# Replacements in a nanobody against a Bradyrhizobium DUF6894 protein

The target, a DUF6894 domain-containing protein from Bradyrhizobium: MPRYFFNIHSAEPSTDDTGEDLPDDEAAWHDATVFAAEVLKDIDGRFRPGQEWSLEVTDEAGKLIFCINIRGAPRAERADRQKEEGRFT

The starting nanobody (both chains numbered sequentially): QVQLQESGGGLVQAGGSLRLSCAASGRTFSILSIGWFRQAPGKEREFVATISFIDGITYYTDSVKGRFTISRDNAKNTVYLQMNSLKPDDTAVYYCAARVRADGDVETPGAYDYWGQGTQVTVSS

In silico complex, binder last:
Amino acid sequence: MPRYFFNIHSAEPSTDDTGEDLPDDEAAWHDATVFAAEVLKDIDGRFRPGQEWSLEVTDEAGKLIFCINIRGAPRAERADRQKEEGRFT
Amino acid sequence: QVQLQESGGGLVQAGGSLRLSCAASGRTFSILSIGWFRQAPGKEREFVATISFIDGITYYTDSVKGRFTISRDNAKNTVYLQMNSLKPDDTAVYYCAARVRADGDVETPGAYDYWGQGTQVTVSS
């Protein structure tokens, strides 16, 4: 089974030194989304606009497989939204 | 699954200090918080302190505030409880517990899914 590592980037970062053997990327994605949902529920009332929480999942070689980002962004002005979207690459 | 192992308990004179450790293993990325609870003979298990693995926020019960400090090793899944200015009333079995679901109040034992075996702290006068 492939081994996946679940690394957290937030105000309290965490590196997964153990990993979890999972059948495939689909199973790893499922575990990531379940955990992300718990995190978002847990930090309700403390997670403020301007803050970010990320989960990066890698294989044993350190290759990034996927990422989940949760970002509390301030409301952008509607006129400026199109210009800023053009800068996100 | 998550496994927890406490260490650092023992006998200490009033006014002394002890440092408890809680080492987590297994599926540790799923931990939202680790908390400490204590139980004296004939009493219910009571909340002592908790630390969030998500944003580092800590909370303490009033009777230990200013004397106890909960902290997390940044490289390990180990949580510490530094206990200073110990009093005989602090005598209890101390348990660490891991919360993996965002249900319930962090001050209640029912919010925690995994428990250590406990370590005895005895404070003599």
């Amino acid at each position: 089974m492939p081994r996946y590592f679940f690394n957290i980037h937030s105000a309290e970062p965490s590196t997964d030194d153990t990993g979890e053997d999972l059948p495939d990327d689909e199973a790893a994605w499922h575990d990531a989304t379940v955990f992300a949902a718990e995190v978002l529920k847990d930090i309700d009332g403390r997670f403020r606009p301007g803050q970010e929480w990320s989960l990066e999942v890698t294989d044993e070689a350190g290759k990034l497989i996927f990422c989940i980002n949760i970002r509390g962004a301030p409301r952008a002005e509607r006129a400026d939204r199109q210009k800023e979207e053009g800068r996100f690459t | 699954q998550v496994q927890l192992q406490e260490s650092g308990g023992g006998l200490v004179q009033a006014g002394g200090s002890l440092r408890l450790s809680c080492a987590a293993s297994g599926r540790t990325f799923s931990i939202l918080s680790i908390g400490w609870f204590r139980q004296a003979p004939g009493k219910e298990r009571e909340f002592v302190a908790t630390i969030s693995f998500i944003d580092g926020i800590t909370y303490y019960t009033d009777s230990v505030k200013g004397r106890f400090t909960i902290s997390r090793d940044n490289a390990k899944n180990t949580v510490y409880l530094q206990m200073n200015s110990l009093k005989p009333d602090d005598t209890a079995v101390y348990y660490c517990a891991a919360r993996v679901r965002a249900d319930g109040d962090v001050e209640t034992p029912g919010a925690y899914d995994y428990w250590g075996q406990g370590t005895q702290v005895t404070v003599s006068s």

The structures here were computed rather than measured, so every effect on binding is a prediction.

1. For L32Y, F53Y and G56D together, the computation gave far weaker binding than for the starting design, which remained the incumbent (the best design so far). The binder's Leu32, in CDR1, had packed against the target's helical Glu38, Val39 and Asp42, while Phe53 and Gly56, in CDR2, only grazed target Glu12. The mutant could not be placed reliably. Tyrosine may have been too bulky at 32, or Asp56 repelled by Glu12, but the causes could not be separated.

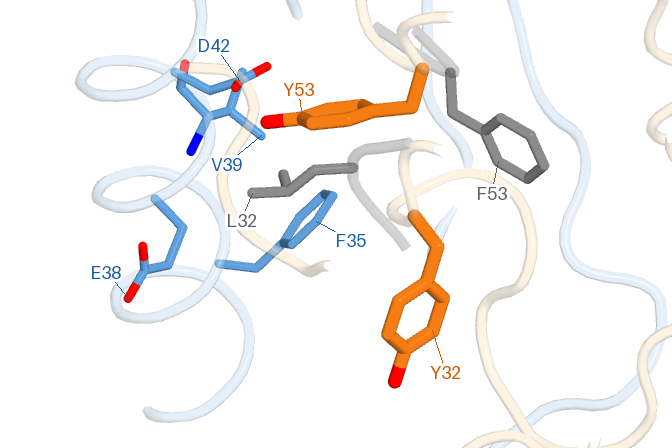
L32Y and F53Y laid onto the earlier design's pose near target Phe35, Glu38, Val39 and Asp42, with old side chains gray, new ones orange and target residues blue. These views use one predicted model apiece and draw its polar contacts as dashes; the discussion ignores those that don't recur across predictions.

2. The predicted affinity of the S52R, D55N, V100I mutant came out about even with the incumbent's, and it was not kept. In CDR2, Arg52 formed a salt bridge and a backbone hydrogen bond with target Asp42, which serine had only brushed, but neutral Asn55 gave up the salt bridge to target Arg46. Position 100 stayed marginal. Binder Ile54 gained contact with target Trp53, and Leu32 lost Val39. Gains and losses may have cancelled.

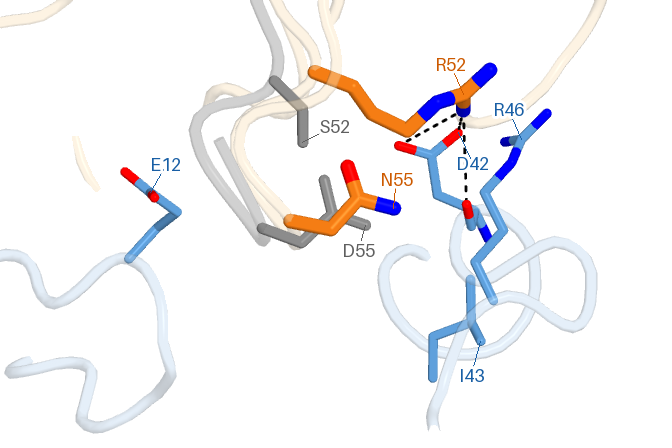
S52R and D55N near target Glu12, Asp42, Ile43 and Arg46.

3. Computationally, the binder carrying S33H bound more favorably than the incumbent and took its place. Ser33, in CDR1, had made no steady contact, and the larger histidine just reached target Asp42. A histidine ring can donate a hydrogen bond to a carboxylate, so it plausibly suited this acidic spot, although so faint a contact did not fully explain the gain.

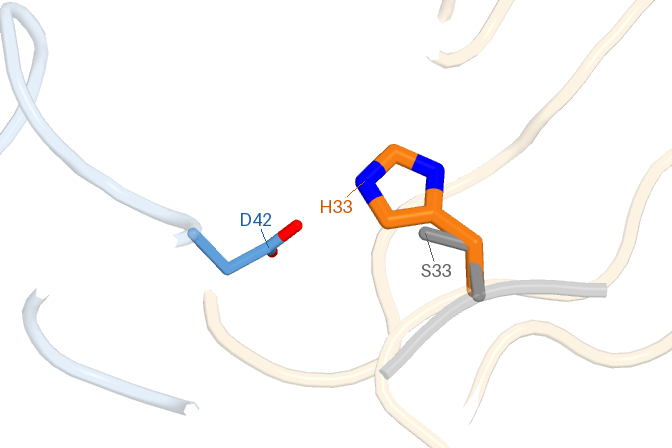
S33H beside target Asp42.

4. The F29Q mutant looked like a worse binder than the incumbent in the model and was set aside. The binder's Phe29, in CDR1, had packed against target Phe6, on a strand, and Phe35, on a helix. Glutamine lay against Asp16 in a target loop instead. Leaving the two aromatic rings without their nonpolar partner was the likely cost.

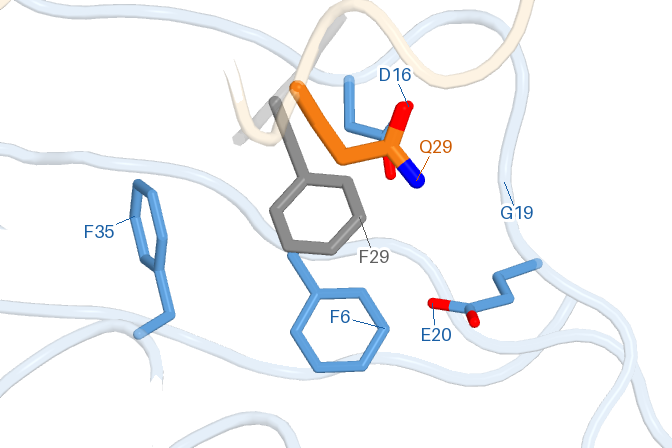
F29Q with target Phe6, Asp16, Gly19, Glu20 and Phe35.

5. Carrying F29T and L32V, the binder was predicted to be much weaker than the incumbent. Thr29 also traded the target's aromatic pair for Asp16, and the shorter Val32 kept Asp42 but no longer reached Glu38 or Val39. Binder residues 52, 54 and 55 met Asp42, the last with an unfavorable like charge, while Arg99 lost its salt bridge to it and Ala102 its hydrogen bond to Lys41. Shrinking both hydrophobic side chains probably unseated the interface.

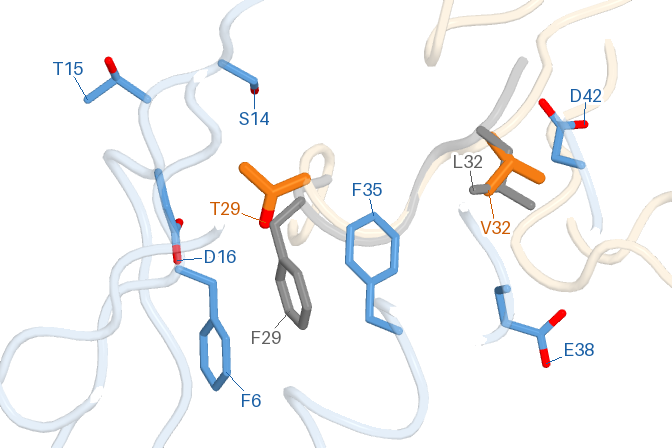
F29T and L32V with target Phe6, Asp16, Phe35, Glu38 and Asp42 among the residues drawn.

6. The combination F29Q, S30F and I57Y was computed to bind more tightly and became the incumbent. Gln29 again lay against target Asp16, but Phe30 now packed against Phe6 and Phe35, where serine had only skimmed the latter. In CDR2, Tyr57 rested on target Arg46, as isoleucine had. Because F29Q alone had been unfavorable, the simplest reading was that the neighboring position had taken over the aromatic packing, though Tyr57 may also have helped.

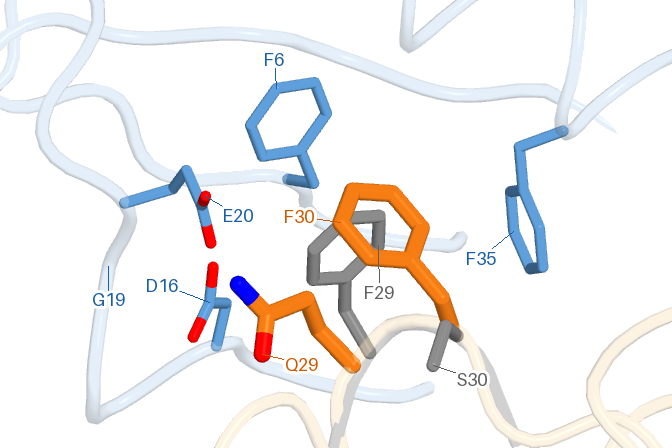
F29Q and S30F with target Phe6, Asp16, Gly19, Glu20 and Phe35.

7. Set against the incumbent, the modeled affinity of the D55F, A102E mutant fell far behind. Phe55 spread over target Val39, Asp42, Arg46 and Phe47 but could not keep aspartate's salt bridge to Arg46. In CDR3, Glu102 brought negative charge close to Asp42 and lost alanine's backbone hydrogen bond to Lys41. Binder Leu32 also lost Val39 and Asp42, and Arg99 its salt bridge. The new packing apparently could not repay these disruptions.

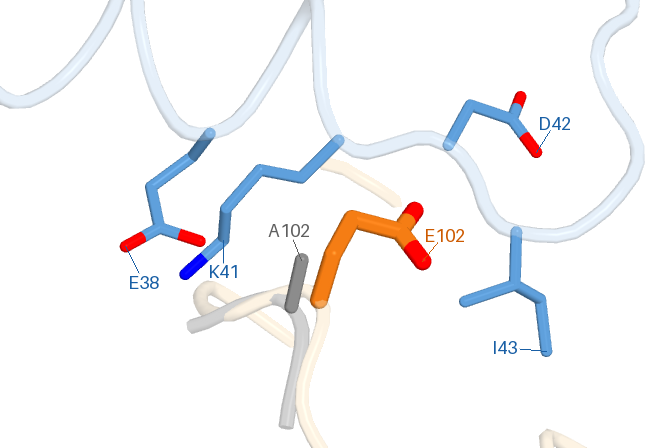
A102E beside target Glu38, Lys41, Asp42 and Ile43.

8. In the calculation, the binder with Q29D, D55E and A102D compared very unfavorably with the incumbent. Much of the interface survived, including the salt bridge from position 55 to target Arg46 and the backbone hydrogen bonds from 102. However, binder Asp29 sat near target Asp16 and Glu20, and both Glu55 and Asp102 approached Asp42. Repulsion from this acidic surface was the likely explanation, with no one replacement isolated.

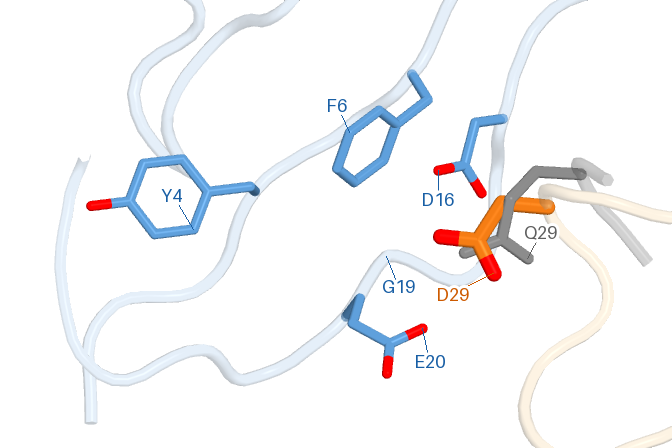
Q29D among target Tyr4, Phe6, Asp16, Gly19 and Glu20.

9. The F30I mutant appeared in the prediction to be a far worse binder than the incumbent. Isoleucine lost target Phe6 and scarcely reached Phe35. This single replacement showed how much the design depended on Phe30. Both side chains are hydrophobic, so the site probably needed the reach and flat face of a ring as well.

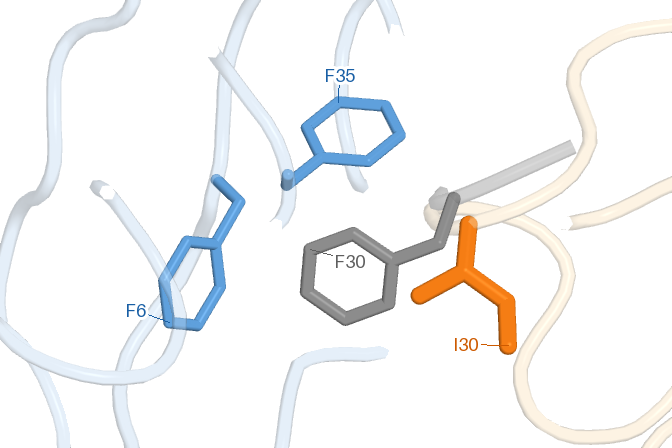
F30I opposite target Phe6 and Phe35.

10. With R27Y and G56K, the binder was predicted to be stronger, and it became the incumbent. Arg27, in CDR1, had formed salt bridges with target Glu20 and Asp31. Tyrosine gave these up, but lay along the loop residues Asp16, Thr18, Gly19 and Glu20 and hydrogen bonded to Asp16. Lys56 added a salt bridge to target Glu12, which glycine had hardly touched. Either the broader fit or the new charge pair could have supplied the gain.

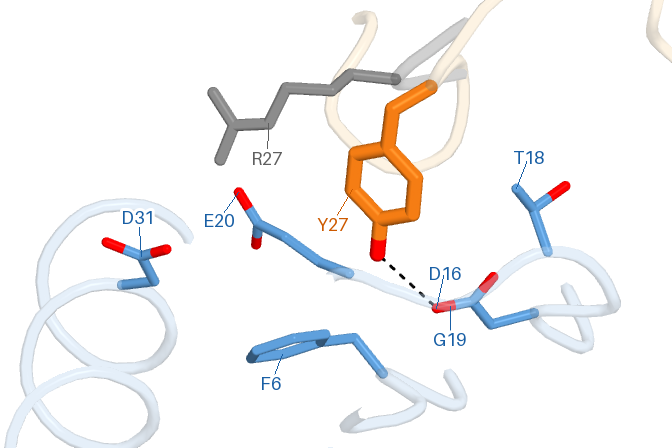
R27Y with target Phe6, Asp16, Thr18, Gly19, Glu20 and Asp31.

11. Weaker binding than the incumbent's was computed for S52T, Y57K and A102G. Thr52 picked up target Gly45, while Lys57 still lay against Arg46, now pairing positive with positive. Gly102 kept its backbone hydrogen bond to Glu38 but lost alanine's contacts with Lys41 and Asp42, as might follow from removing the methyl group. Binder Asp55 also lost Ile43, and new contacts from His33 and Ile54 evidently did not compensate.

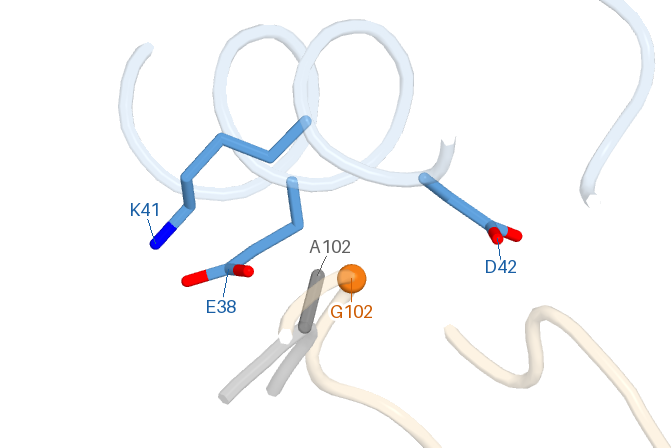
A102G beside target Glu38, Lys41 and Asp42.

12. The predicted affinity of the Y27H, I54R, D55T mutant came out far behind the incumbent's. No dependable pose emerged, so the new contacts were unknown. The replacements removed Tyr27 from the target loop, put a charge where Ile54 had packed against nonpolar Val39, and took away the acid that paired with Arg46. Any of these could have been damaging.

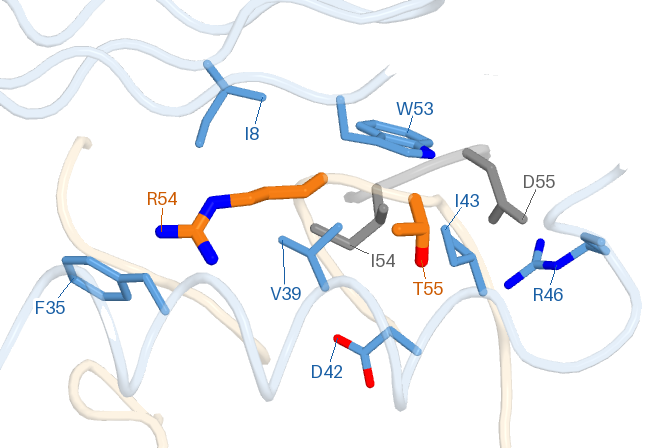
I54R and D55T with target Ile8, Phe35, Val39, Asp42, Ile43, Arg46 and Trp53.

13. Computationally, the G110D mutant bound comparably to the incumbent, which stayed. Neither glycine nor aspartate at this CDR3 position made steady contact with the target. Binder Asp103 came close to the like-charged target Glu38 without evident cost. An added acid seemed tolerable away from the interface.

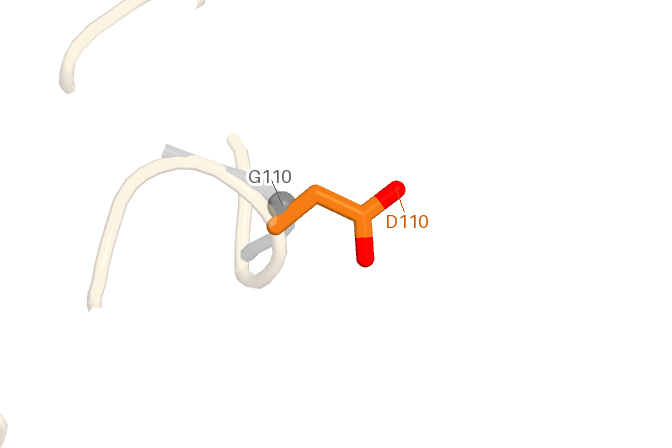
G110D, with no target residue close enough to be drawn.

14. The G110D, A111G mutant looked neither better nor worse than the incumbent in the model and was not retained. Neither position engaged the target steadily before or after, which suggested that this part of CDR3 contributed little directly.

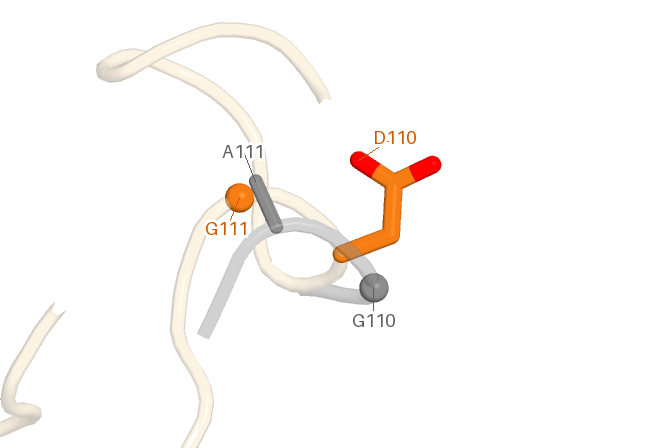
G110D and A111G, with no target residue near enough to show.

15. Carrying R99S, the binder was expected to be weaker than the incumbent. Arg99, in CDR3, had formed a salt bridge with target Asp42, whereas the short, neutral serine made no lasting contact. With nothing else replaced, the loss pointed to that charge pair as a real contributor in the model.

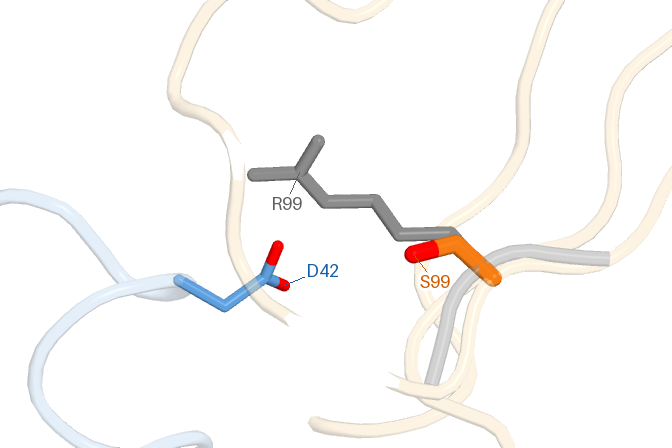
R99S opposite target Asp42.

16. For Y57W, computed binding was essentially unaltered, and the incumbent kept its tyrosine. Tryptophan packed against target Arg46 just as tyrosine had. Either ring can lie against an arginine side chain, and the larger one found no additional partner.

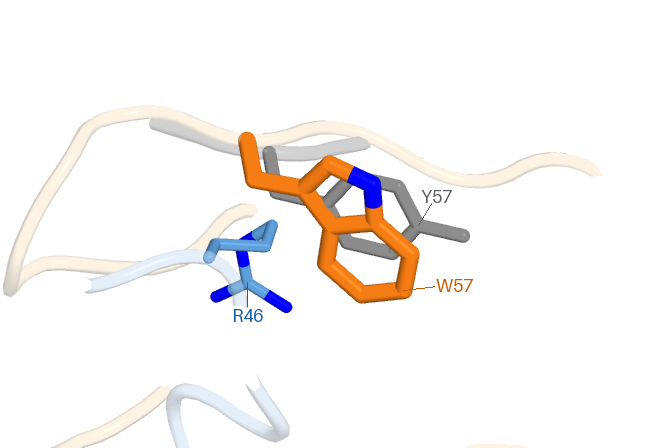
Y57W against target Arg46.

17. The F53M, K56G mutant came out level with the incumbent in predicted affinity and was not kept. Position 53 had no steady contact either way. Gly56 lost the salt bridge to target Glu12, but binder Arg72 formed one instead, and Ile54 took over Ile43 from Asp55. Lys56 thus seemed dispensable, perhaps because Arg72 stood in for it. This hinted, without proof, that Tyr27 had driven the gain in mutant 10.

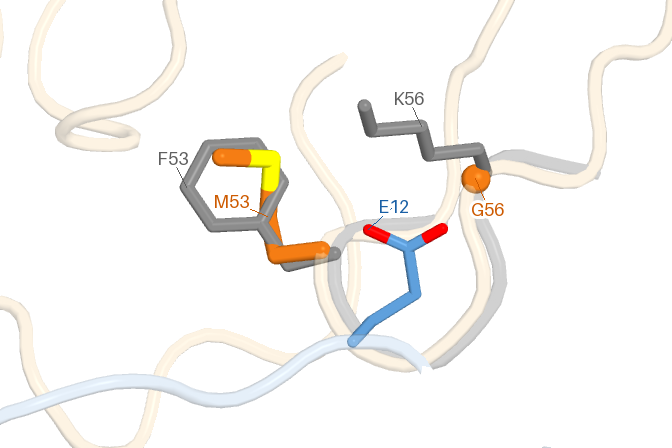
K56G and F53M with target Glu12.

18. In the model, the binder carrying G104S bound about as well as the incumbent, which again stayed. This CDR3 position had no steady target contact as either residue. Nearby, binder Ala102 lost its backbone hydrogen bond to Lys41 and Asp103 approached target Glu38, shifts that appeared to matter little.

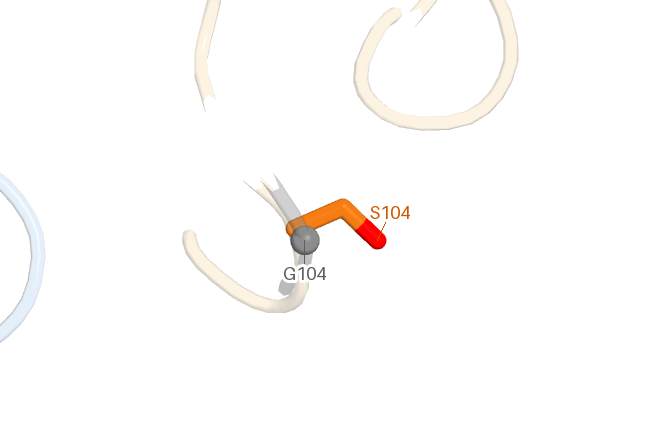
G104S, with no target residue within drawing range.

19. The F30V, D55G, A102G mutant was predicted to be a far worse binder than the incumbent, and its position on the target could not be established. It had lost the ring that met target Phe6 and Phe35, the acid that met Arg46, and the methyl group near Lys41 and Asp42. Given the F30I result, valine at 30 might have been enough, although the glycines could have added to the loss.

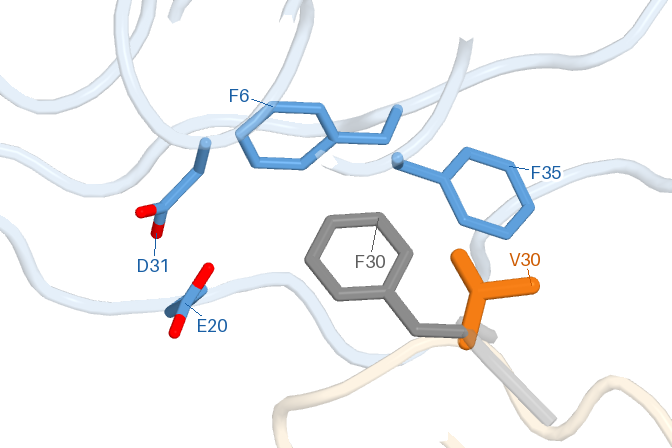
F30V laid onto the earlier design's pose, with target Phe6, Glu20, Asp31 and Phe35.

The best design overall was mutant 10, which carried R27Y, F29Q, S30F, S33H, G56K and I57Y and was predicted to bind far better than the start. Its sequence was: QVQLQESGGGLVQAGGSLRLSCAASGYTQFILHIGWFRQAPGKEREFVATISFIDKYTYYTDSVKGRFTISRDNAKNTVYLQMNSLKPDDTAVYYCAARVRADGDVETPGAYDYWGQGTQVTVSS

Its interface was modeled with confidence. There, binder His33 hydrogen bonded to target Asp42, and Gln29 to Ser14 and the backbone of Phe6.

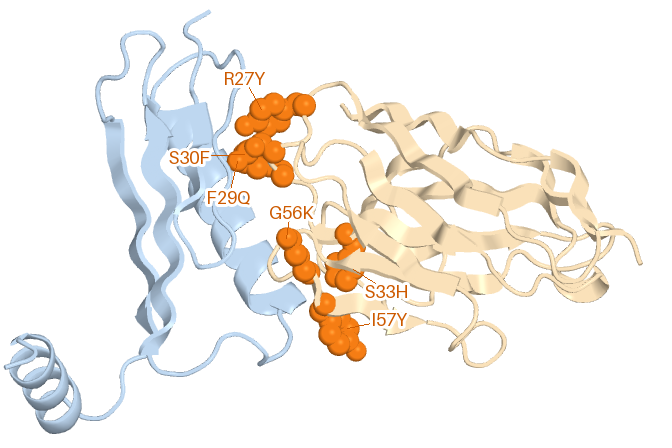
The whole final complex, with the target pale blue, the binder pale orange and the side chains that differ from the start as orange spheres.

The predictions favored, above all, an aromatic ring against the target's Phe6 and Phe35, supplied by binder Phe30. Around it, they favored tyrosine at 27 along the Asp16 to Glu20 loop, with neutral glutamine at 29 acceptable once Phe30 was present. Target Asp42 was best met by Arg99 and His33. Along the same helix, the best design kept hydrophobic Leu32 and Ile54 on Val39 and a small Ala102 whose backbone bonded to Glu38 and Lys41. Target Arg46 was paired with Asp55 and an aromatic residue at 57. These latter preferences were less certain, resting largely on combined replacements, and Lys56 seemed optional.

The predictions argued against leaving the target's aromatic pair uncovered, putting a branched aliphatic residue at 30, or removing the positive charge at 99. Mutants that resized Leu32 or brought new acids near target Asp16, Glu20 or Asp42 also fared poorly, whereas replacements at binder positions 104, 110 and 111 made little predicted difference.